# Shaping a minibinder for a DUF6894 protein

Our target is a DUF6894 domain-containing protein from Paracoccus.

Target sequence: MPRFYFHLDYPSGTTKDPEGSDHPNLEAARIEARVGLRELAADYLVAGRLLEPHGISICNAAGECLTIVSAAEAITEIIPLDVLRLPASH

Starting minibinder: SREEIIDTLARRALRSPKPRDMQYVKTNFGFWLSEEGFASLLSEEEIQEVHEAVLREVRRRLAQ

Backbone model:
């Protein structure tokens, strides 16, 4: 199985994945990245902190960035924007 | 010290909801580093080294 690297993207820089992990294909790696972003967002939510990471860059062993999974994409799959909208001023 | 930082982060990982899920541990490292206040104490290169060391230490403690 090919090895993918899941680099965590922050506004201030990138936390590189030091090990990578093996997945059958890029689609499986994307699913894993979405899970990771949801779990990370849950930690920020419990801590009461503003979410810092923007997403995960999935790269191969050669260092090529194959795709980016955004934090917004992962979160809005679960939390609809309607839930977050303040009620009209009533 | 570096040893204390690694120990603190490894303990945090082992108390987390998924301590045996190395993908989870790896992804949450940055959050824990920031929460403990260590991010401002280390260079980017040092953070990378600590990340690797913490993963090794977590695996070691899980093994016994």
């Amino acid at each position: 199985m090919p090895r993918f690297y899941f680099h965590l993207d922050y506004p201030s820089g990138t936390t590189k994945d030091p090990e990578g992990s093996d997945h059958p294909n890029l689609e499986a790696a994307r699913i894993e990245a979405r899970v990771g972003l949801r779990e990370l967002a849950a930690d920020y939510l419990v801590a009461g902190r503003l979410l810092e990471p923007h997403g995960i860059s999935i790269c191969n062993a050669a260092g090529e960035c194959l795709t980016i999974v955004s934090a917004a994409e992962a979160i809005t799959e679960i939390i609809p924007l309607d839930v977050l909208r303040l009620p009209a001023s009533h | 010290s570096r040893e204390e930082i690694i120990d603190t982060l490894a303990r945090r990982a082992l108390r987390s909801p998924k301590p045996r899920d190395m993908q989870y541990v790896k992804t949450n490292f940055g959050f824990w580093l920031s929460e403990e206040g260590f991010a401002s104490l280390l260079s980017e290169e040092e953070i990378q080294e600590v990340h690797e060391a913490v993963l090794r230490e977590v695996r070691r403690r899980l093994a016994q």

Every structure and every effect on binding that we discuss is computed, not measured.

## N28H and H51F

We begin with N28H in the binder's helix 2 and H51F in helix 3, and the modelled interface improves greatly. N28 only grazes target L40 and D43, whereas histidine rests against target E39, L40 and D43 and hydrogen-bonds to the aspartate. F51 keeps the old contact with target P18 and adds T15, though binder K26 lets go of that proline.

An aromatic face suits a proline ring, and a hydrogen-bond donor suits a carboxylate, so either mutation could be contributing. This mutant becomes the current lead.

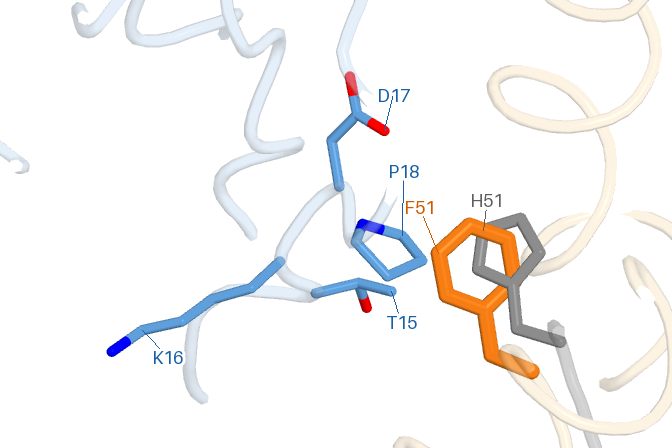
H51F near target T15, K16, D17 and P18, with the old side chain gray, the new one orange and target residues blue. These views use one predicted model apiece and draw its polar contacts as dashes; the description keeps to bonds found in a majority of the models.

## Y24R and E52R

Next come Y24R in helix 2 and E52R in helix 3. The predicted effect is negative. Y24 lies against target E39, and arginine replaces that packing with salt bridges to target E39 and D43. Binder position 52 touches target P18 either way. Exposed salt bridges may not repay the cost of shedding water and ordering a flexible side chain. We keep the current lead.

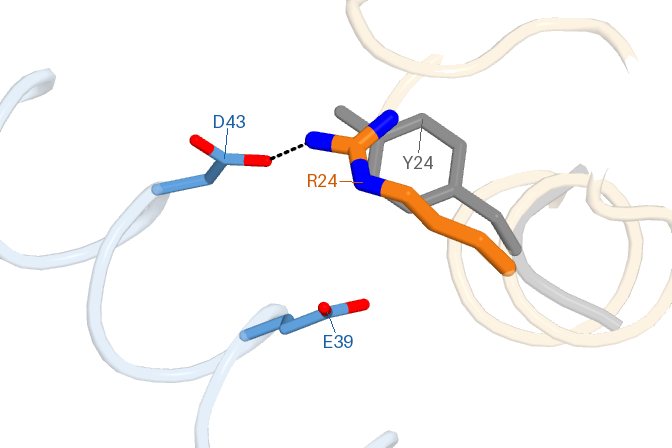
Y24R beside target E39 and D43.

## E44T and L55Y

E44T and L55Y, both in helix 3, are strongly disfavored by the calculation. Binder position 44 stays at the fringe, near target S12. L55 leans on target P18, while tyrosine turns to target E19 and hydrogen-bonds there. Giving up nonpolar cover on the proline may be the cost, although neither mutation is tested alone. We take neither forward.

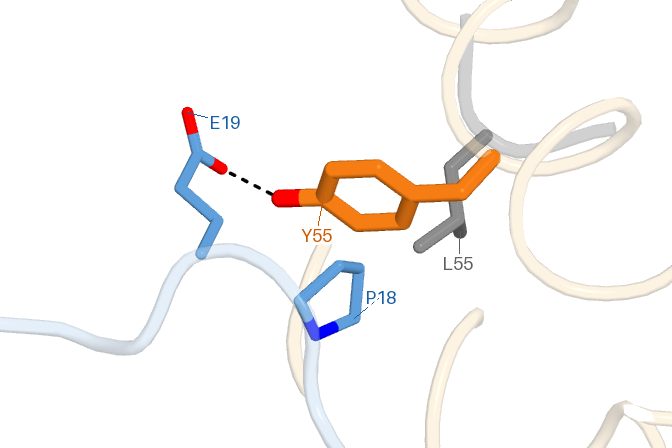
L55Y with target P18 and E19.

## E35F, E44D and E52D

Now we combine E35F in helix 2 with E44D and E52D in helix 3, and the modelled interface deteriorates sharply. E35 only skims target A47 and R49; phenylalanine meets target L40, D43, Y44 and R49, with a backbone hydrogen bond to R49. But both shorter aspartates lose steady contact with the target, and the binder sits differently. The phenylalanine may be competing for the patch that binder F31 already uses. The current lead stands.

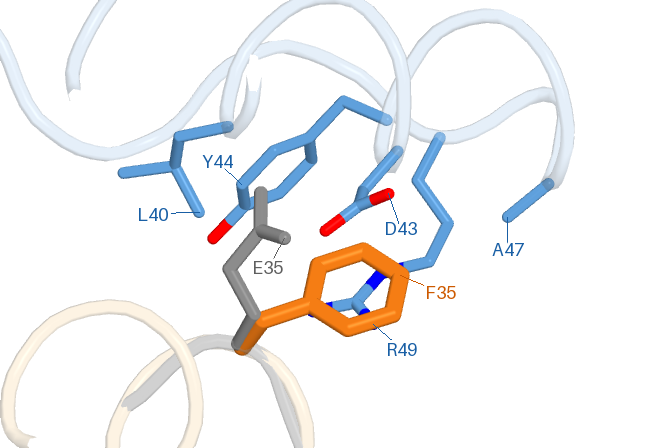
E35F near target L40, D43, Y44, A47 and R49, with the old binder laid onto the new pose.

## F31Y and E35Q

The helix 2 pair F31Y and E35Q is predicted to be harmful. F31 spans target D43, Y44, A47 and R49. Tyrosine picks up target L40 but leaves A47 and R49, and binder H28 stops packing against target D43. Position 35 remains marginal. Perhaps the added hydroxyl forces the ring to sit differently, so we stay with phenylalanine and the current lead.

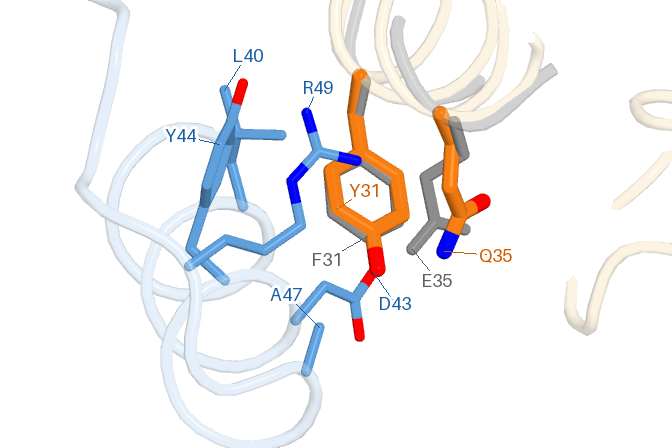
F31Y and E35Q with target L40, D43, Y44, A47 and R49.

## H28R and F31W

With H28R and F31W in helix 2, the mutant is expected to be a weaker binder. Arginine turns the hydrogen bond with target D43 into a salt bridge and bonds to the backbone of target E39. Tryptophan keeps the partners of F31. Binder S34 loses its hydrogen bond to target R49, but the contacts offer no clear explanation. Both mutations are dropped.

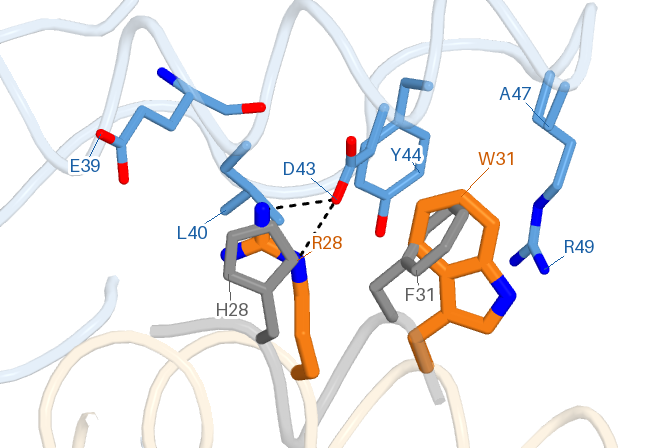
F31W and H28R among target E39, L40, D43, Y44, A47 and R49.

## E44D, E52K and L55Q

Back on helix 3, the predicted effect of E44D, E52K and L55Q is strongly negative. Yet binder positions 52 and 55 still touch target P18, and position 44 still brushes target S12, so the contacts do not explain the drop. Polar glutamine may cover the proline less well than leucine, or the charge reversal may matter. The current lead is unchanged.

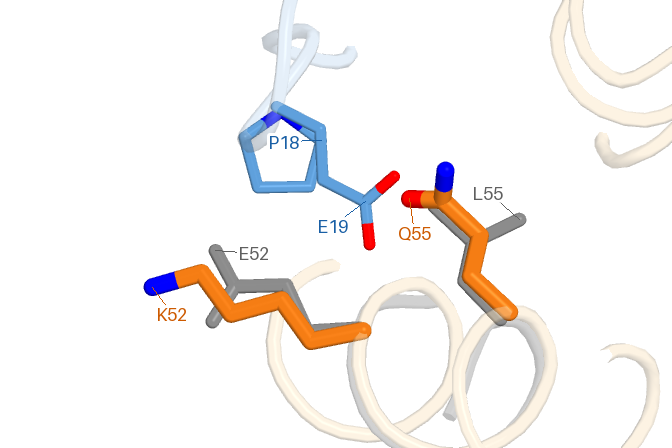
L55Q and E52K beside target P18 and E19.

## K26R, F31M and F51W

Take K26R and F31M in helix 2, with F51W in helix 3. The modelled interface deteriorates greatly. R26 keeps the salt bridge to target D17 and reaches target F6, but loses the bridge to E19. Methionine gives up target A47 and R49 for L40, much as tyrosine does. W51 retains its packing and bonds to the backbone of target K16. The new contacts apparently fail to offset the losses, and we set this mutant aside.

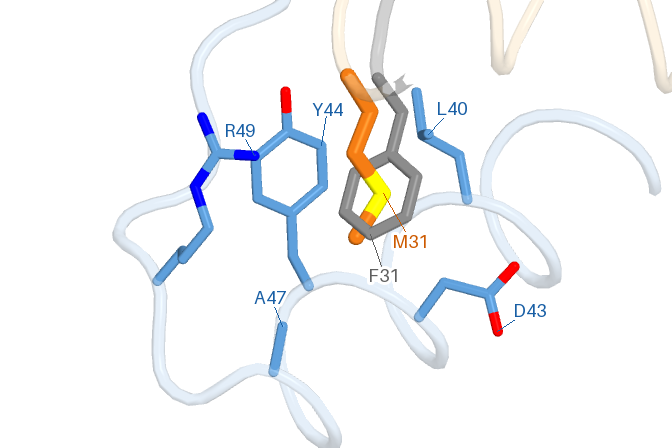
F31M with target L40, D43, Y44, A47 and R49.

## Q23R, T27F and A53E

Q23R and T27F in helix 2, together with A53E in helix 3, are favored by the calculation. Q23 merely rests on target E32, while arginine forms salt bridges with both E32 and E39. T27 touches target G36 and L40; phenylalanine reaches target F6, A33, G36 and I56, a nonpolar patch between helix and strands. Glycine has no side chain, which probably leaves room for the ring.

Binder F31 also gains a backbone hydrogen bond to target R49, while E53 makes no lasting contact. Charge pairing and nonpolar burial are both plausible causes. All three mutations enter the current lead.

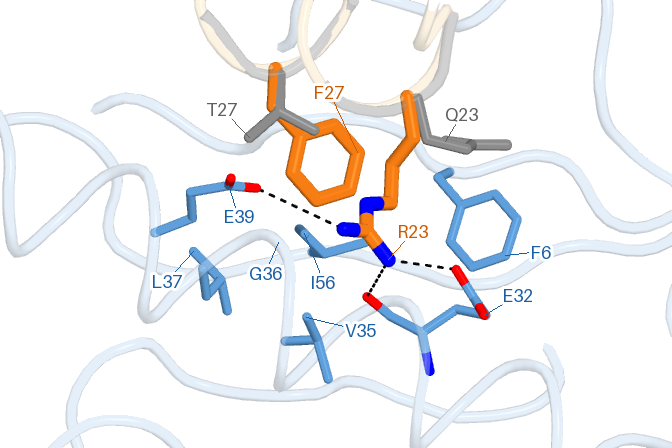
T27F and Q23R among target F6, E32, V35, G36, L37, E39 and I56.

## E35D and E44N

E35D in helix 2 and E44N in helix 3 are predicted to be harmless, with no real gain. Both glutamates are peripheral. Now D35 forms a salt bridge with target R49 and N44 bonds to the backbone of target S12, but binder S34 loses its bond to R49. These polar exchanges may simply cancel, and we do not adopt them.

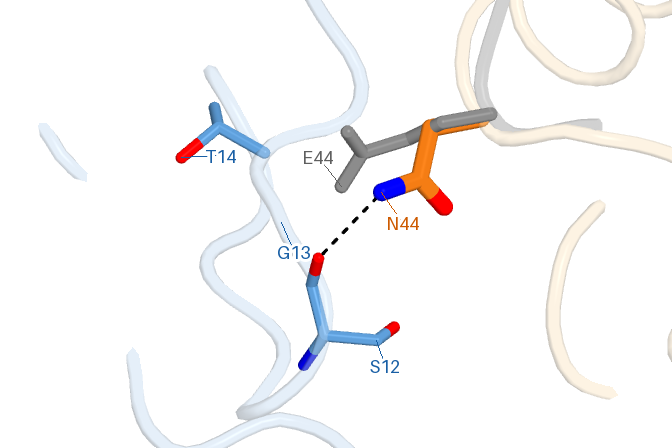
E44N beside target S12, G13 and T14.

## H28W and F31K

What about H28W and F31K in helix 2? This mutant is expected to be a far weaker binder. In the current lead, H28 hydrogen-bonds to target D43 and F31 covers the patch around target Y44. The mutant cannot be placed reliably, so we have no new contacts to read. Charge on that patch or excess bulk at position 28 could be responsible. We discard both.

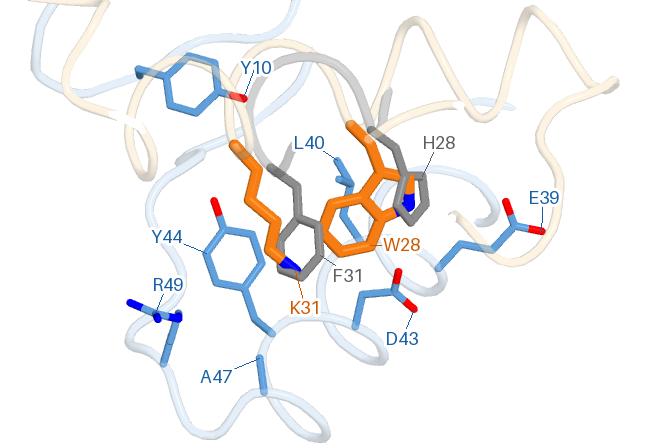
F31K and H28W with target Y10, E39, L40, D43, Y44, A47 and R49.

## F27Y, E35K and Q48W

F27Y and E35K in helix 2, plus Q48W in helix 3, are heavily disfavored by the calculation. Again, no trustworthy arrangement emerges. We can only infer that a hydroxyl may fit poorly where F27 meets target F6 and I56, or that tryptophan disrupts the bond from Q48 to the backbone of target K16. Lysine would also bring positive charge near target R49. The current lead stays.

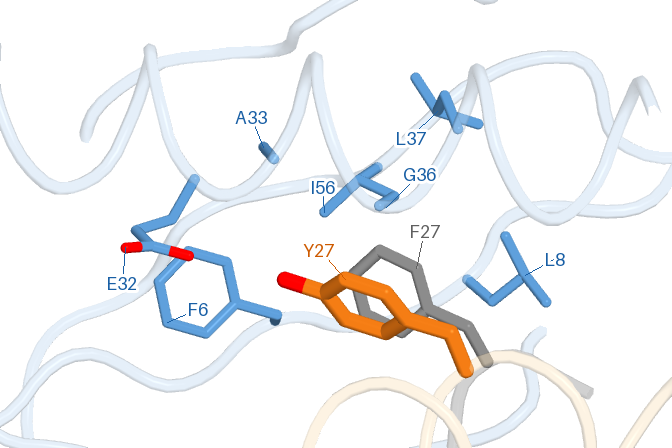
F27Y among target F6, L8, A33, G36 and I56.

## P17E, D21N and V54F

The loop mutations P17E and D21N, with V54F in helix 3, have a neutral predicted effect. None of these binder positions steadily touches the target before or after, which probably explains it. Elsewhere, binder R23 and L55 pick up target F6 and E19 respectively, and Y24 leaves target E39. Nothing is carried forward.

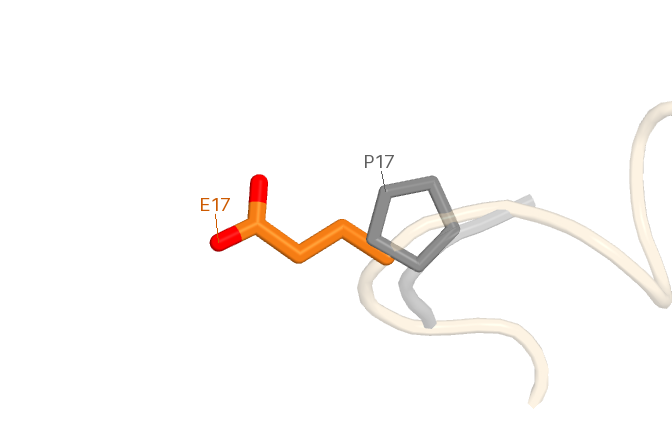
P17E, with no target residue close enough to be drawn.

## R23E, K26R and F27L

With R23E, K26R and F27L in helix 2, the modelled interface deteriorates. Glutamate finds hydrogen bonds to target S21 and H23, but forfeits the arginine's salt bridges and puts like charge near target E32. Leucine stays in the nonpolar patch without reaching target A33, and binder F31 loses target R49. R26 keeps its bridges and adds bonds to target G20 and S21, seemingly too little compensation. We retain the current lead.

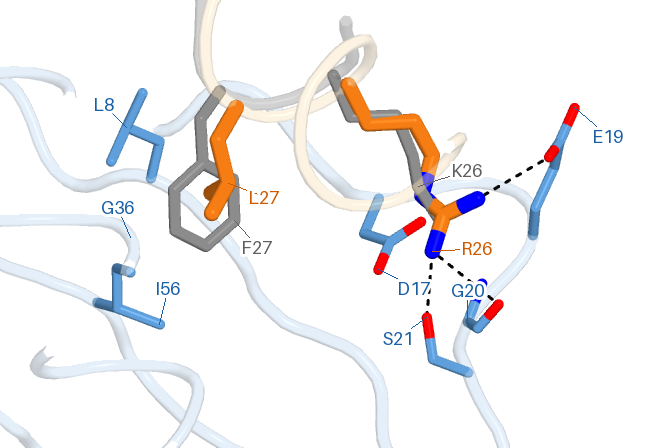
F27L and K26R with target L8, D17, E19, G20, S21, G36 and I56.

## G30R and W32F

G30R and W32F, both in helix 2, are predicted to be helpful. G30 scarcely reaches the target's Y10 and E52. Arginine lies against target Y10 and hydrogen-bonds to S12 and T15, using both its long stem and its polar tip. Position 32 has no steady target contact either way, so G30R is the likelier contributor, though W32F could act within the binder.

Binder Y24, F27 and E44 also gain contacts with target D43, L8 and S12 respectively, while S34 loses its hydrogen bonds to target R49 and E52. This becomes the current lead.

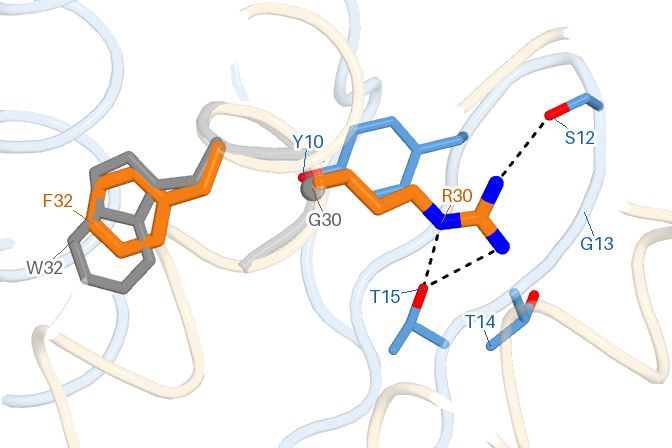
G30R and W32F with target Y10, S12, G13, T14 and T15.

## R23W and E52D

For R23W in helix 2 and E52D in helix 3, the predicted effect is negative. Tryptophan settles against target F6, H23 and E32, but cannot replace the salt bridges to E32 and E39. D52 still touches target P18, and binder K26 loses its packing against target D17. Lost charge pairing is a reasonable explanation, consistent with the R23E mutant. We keep neither mutation.

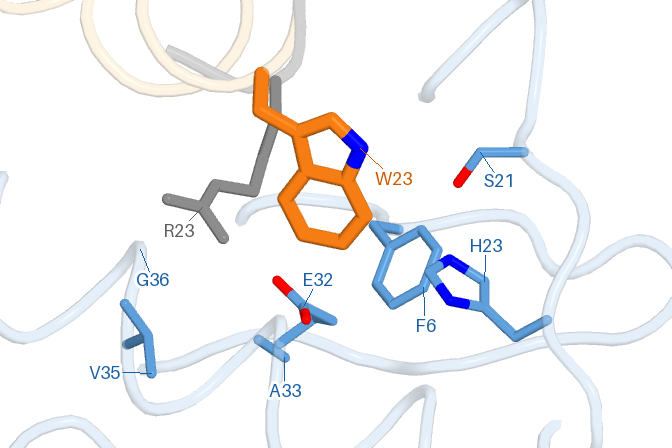
R23W near target F6, H23, E32, V35 and G36.

## What this target wants from a binder

The best design carries Q23R, T27F, N28H, G30R, W32F, H51F and A53E. Its interface is confidently modelled, and it is expected to be a much stronger binder than the starting design.

Final sequence: SREEIIDTLARRALRSPKPRDMRYVKFHFRFFLSEEGFASLLSEEEIQEVFEEVLREVRRRLAQ

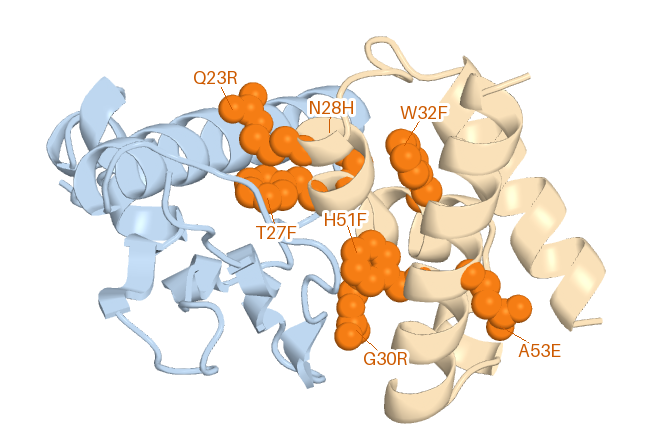
The final complex, with the target pale blue, the binder pale orange and side chains that differ from the start as orange spheres.

Because the mutations come in groups, our lessons about single positions are inferences. Along binder helix 2, the predictions favor phenylalanine at 27, against target F6, L8 and I56, and at 31, against target L40, Y44 and A47. Around those rings, they favor partners for the target's acids: R23 for E32 and E39, K26 for D17 and E19, and H28 for D43. Binder R30 extends the interface to target Y10, S12 and T15.

On helix 3, they favor binder F51, E52 and L55 around target P18, with Q48 bonding to the nearby backbone. Binder K18 and R59 supply salt bridges to target E39 and E19, though neither is varied here.

The predictions argue against removing the positive charge at 23, replacing the phenylalanines at 27 and 31, even with tyrosine, or disturbing positions 52 and 55. They also give little reason to chase extra polar contacts at the rim, especially at the expense of nonpolar packing that is already in place.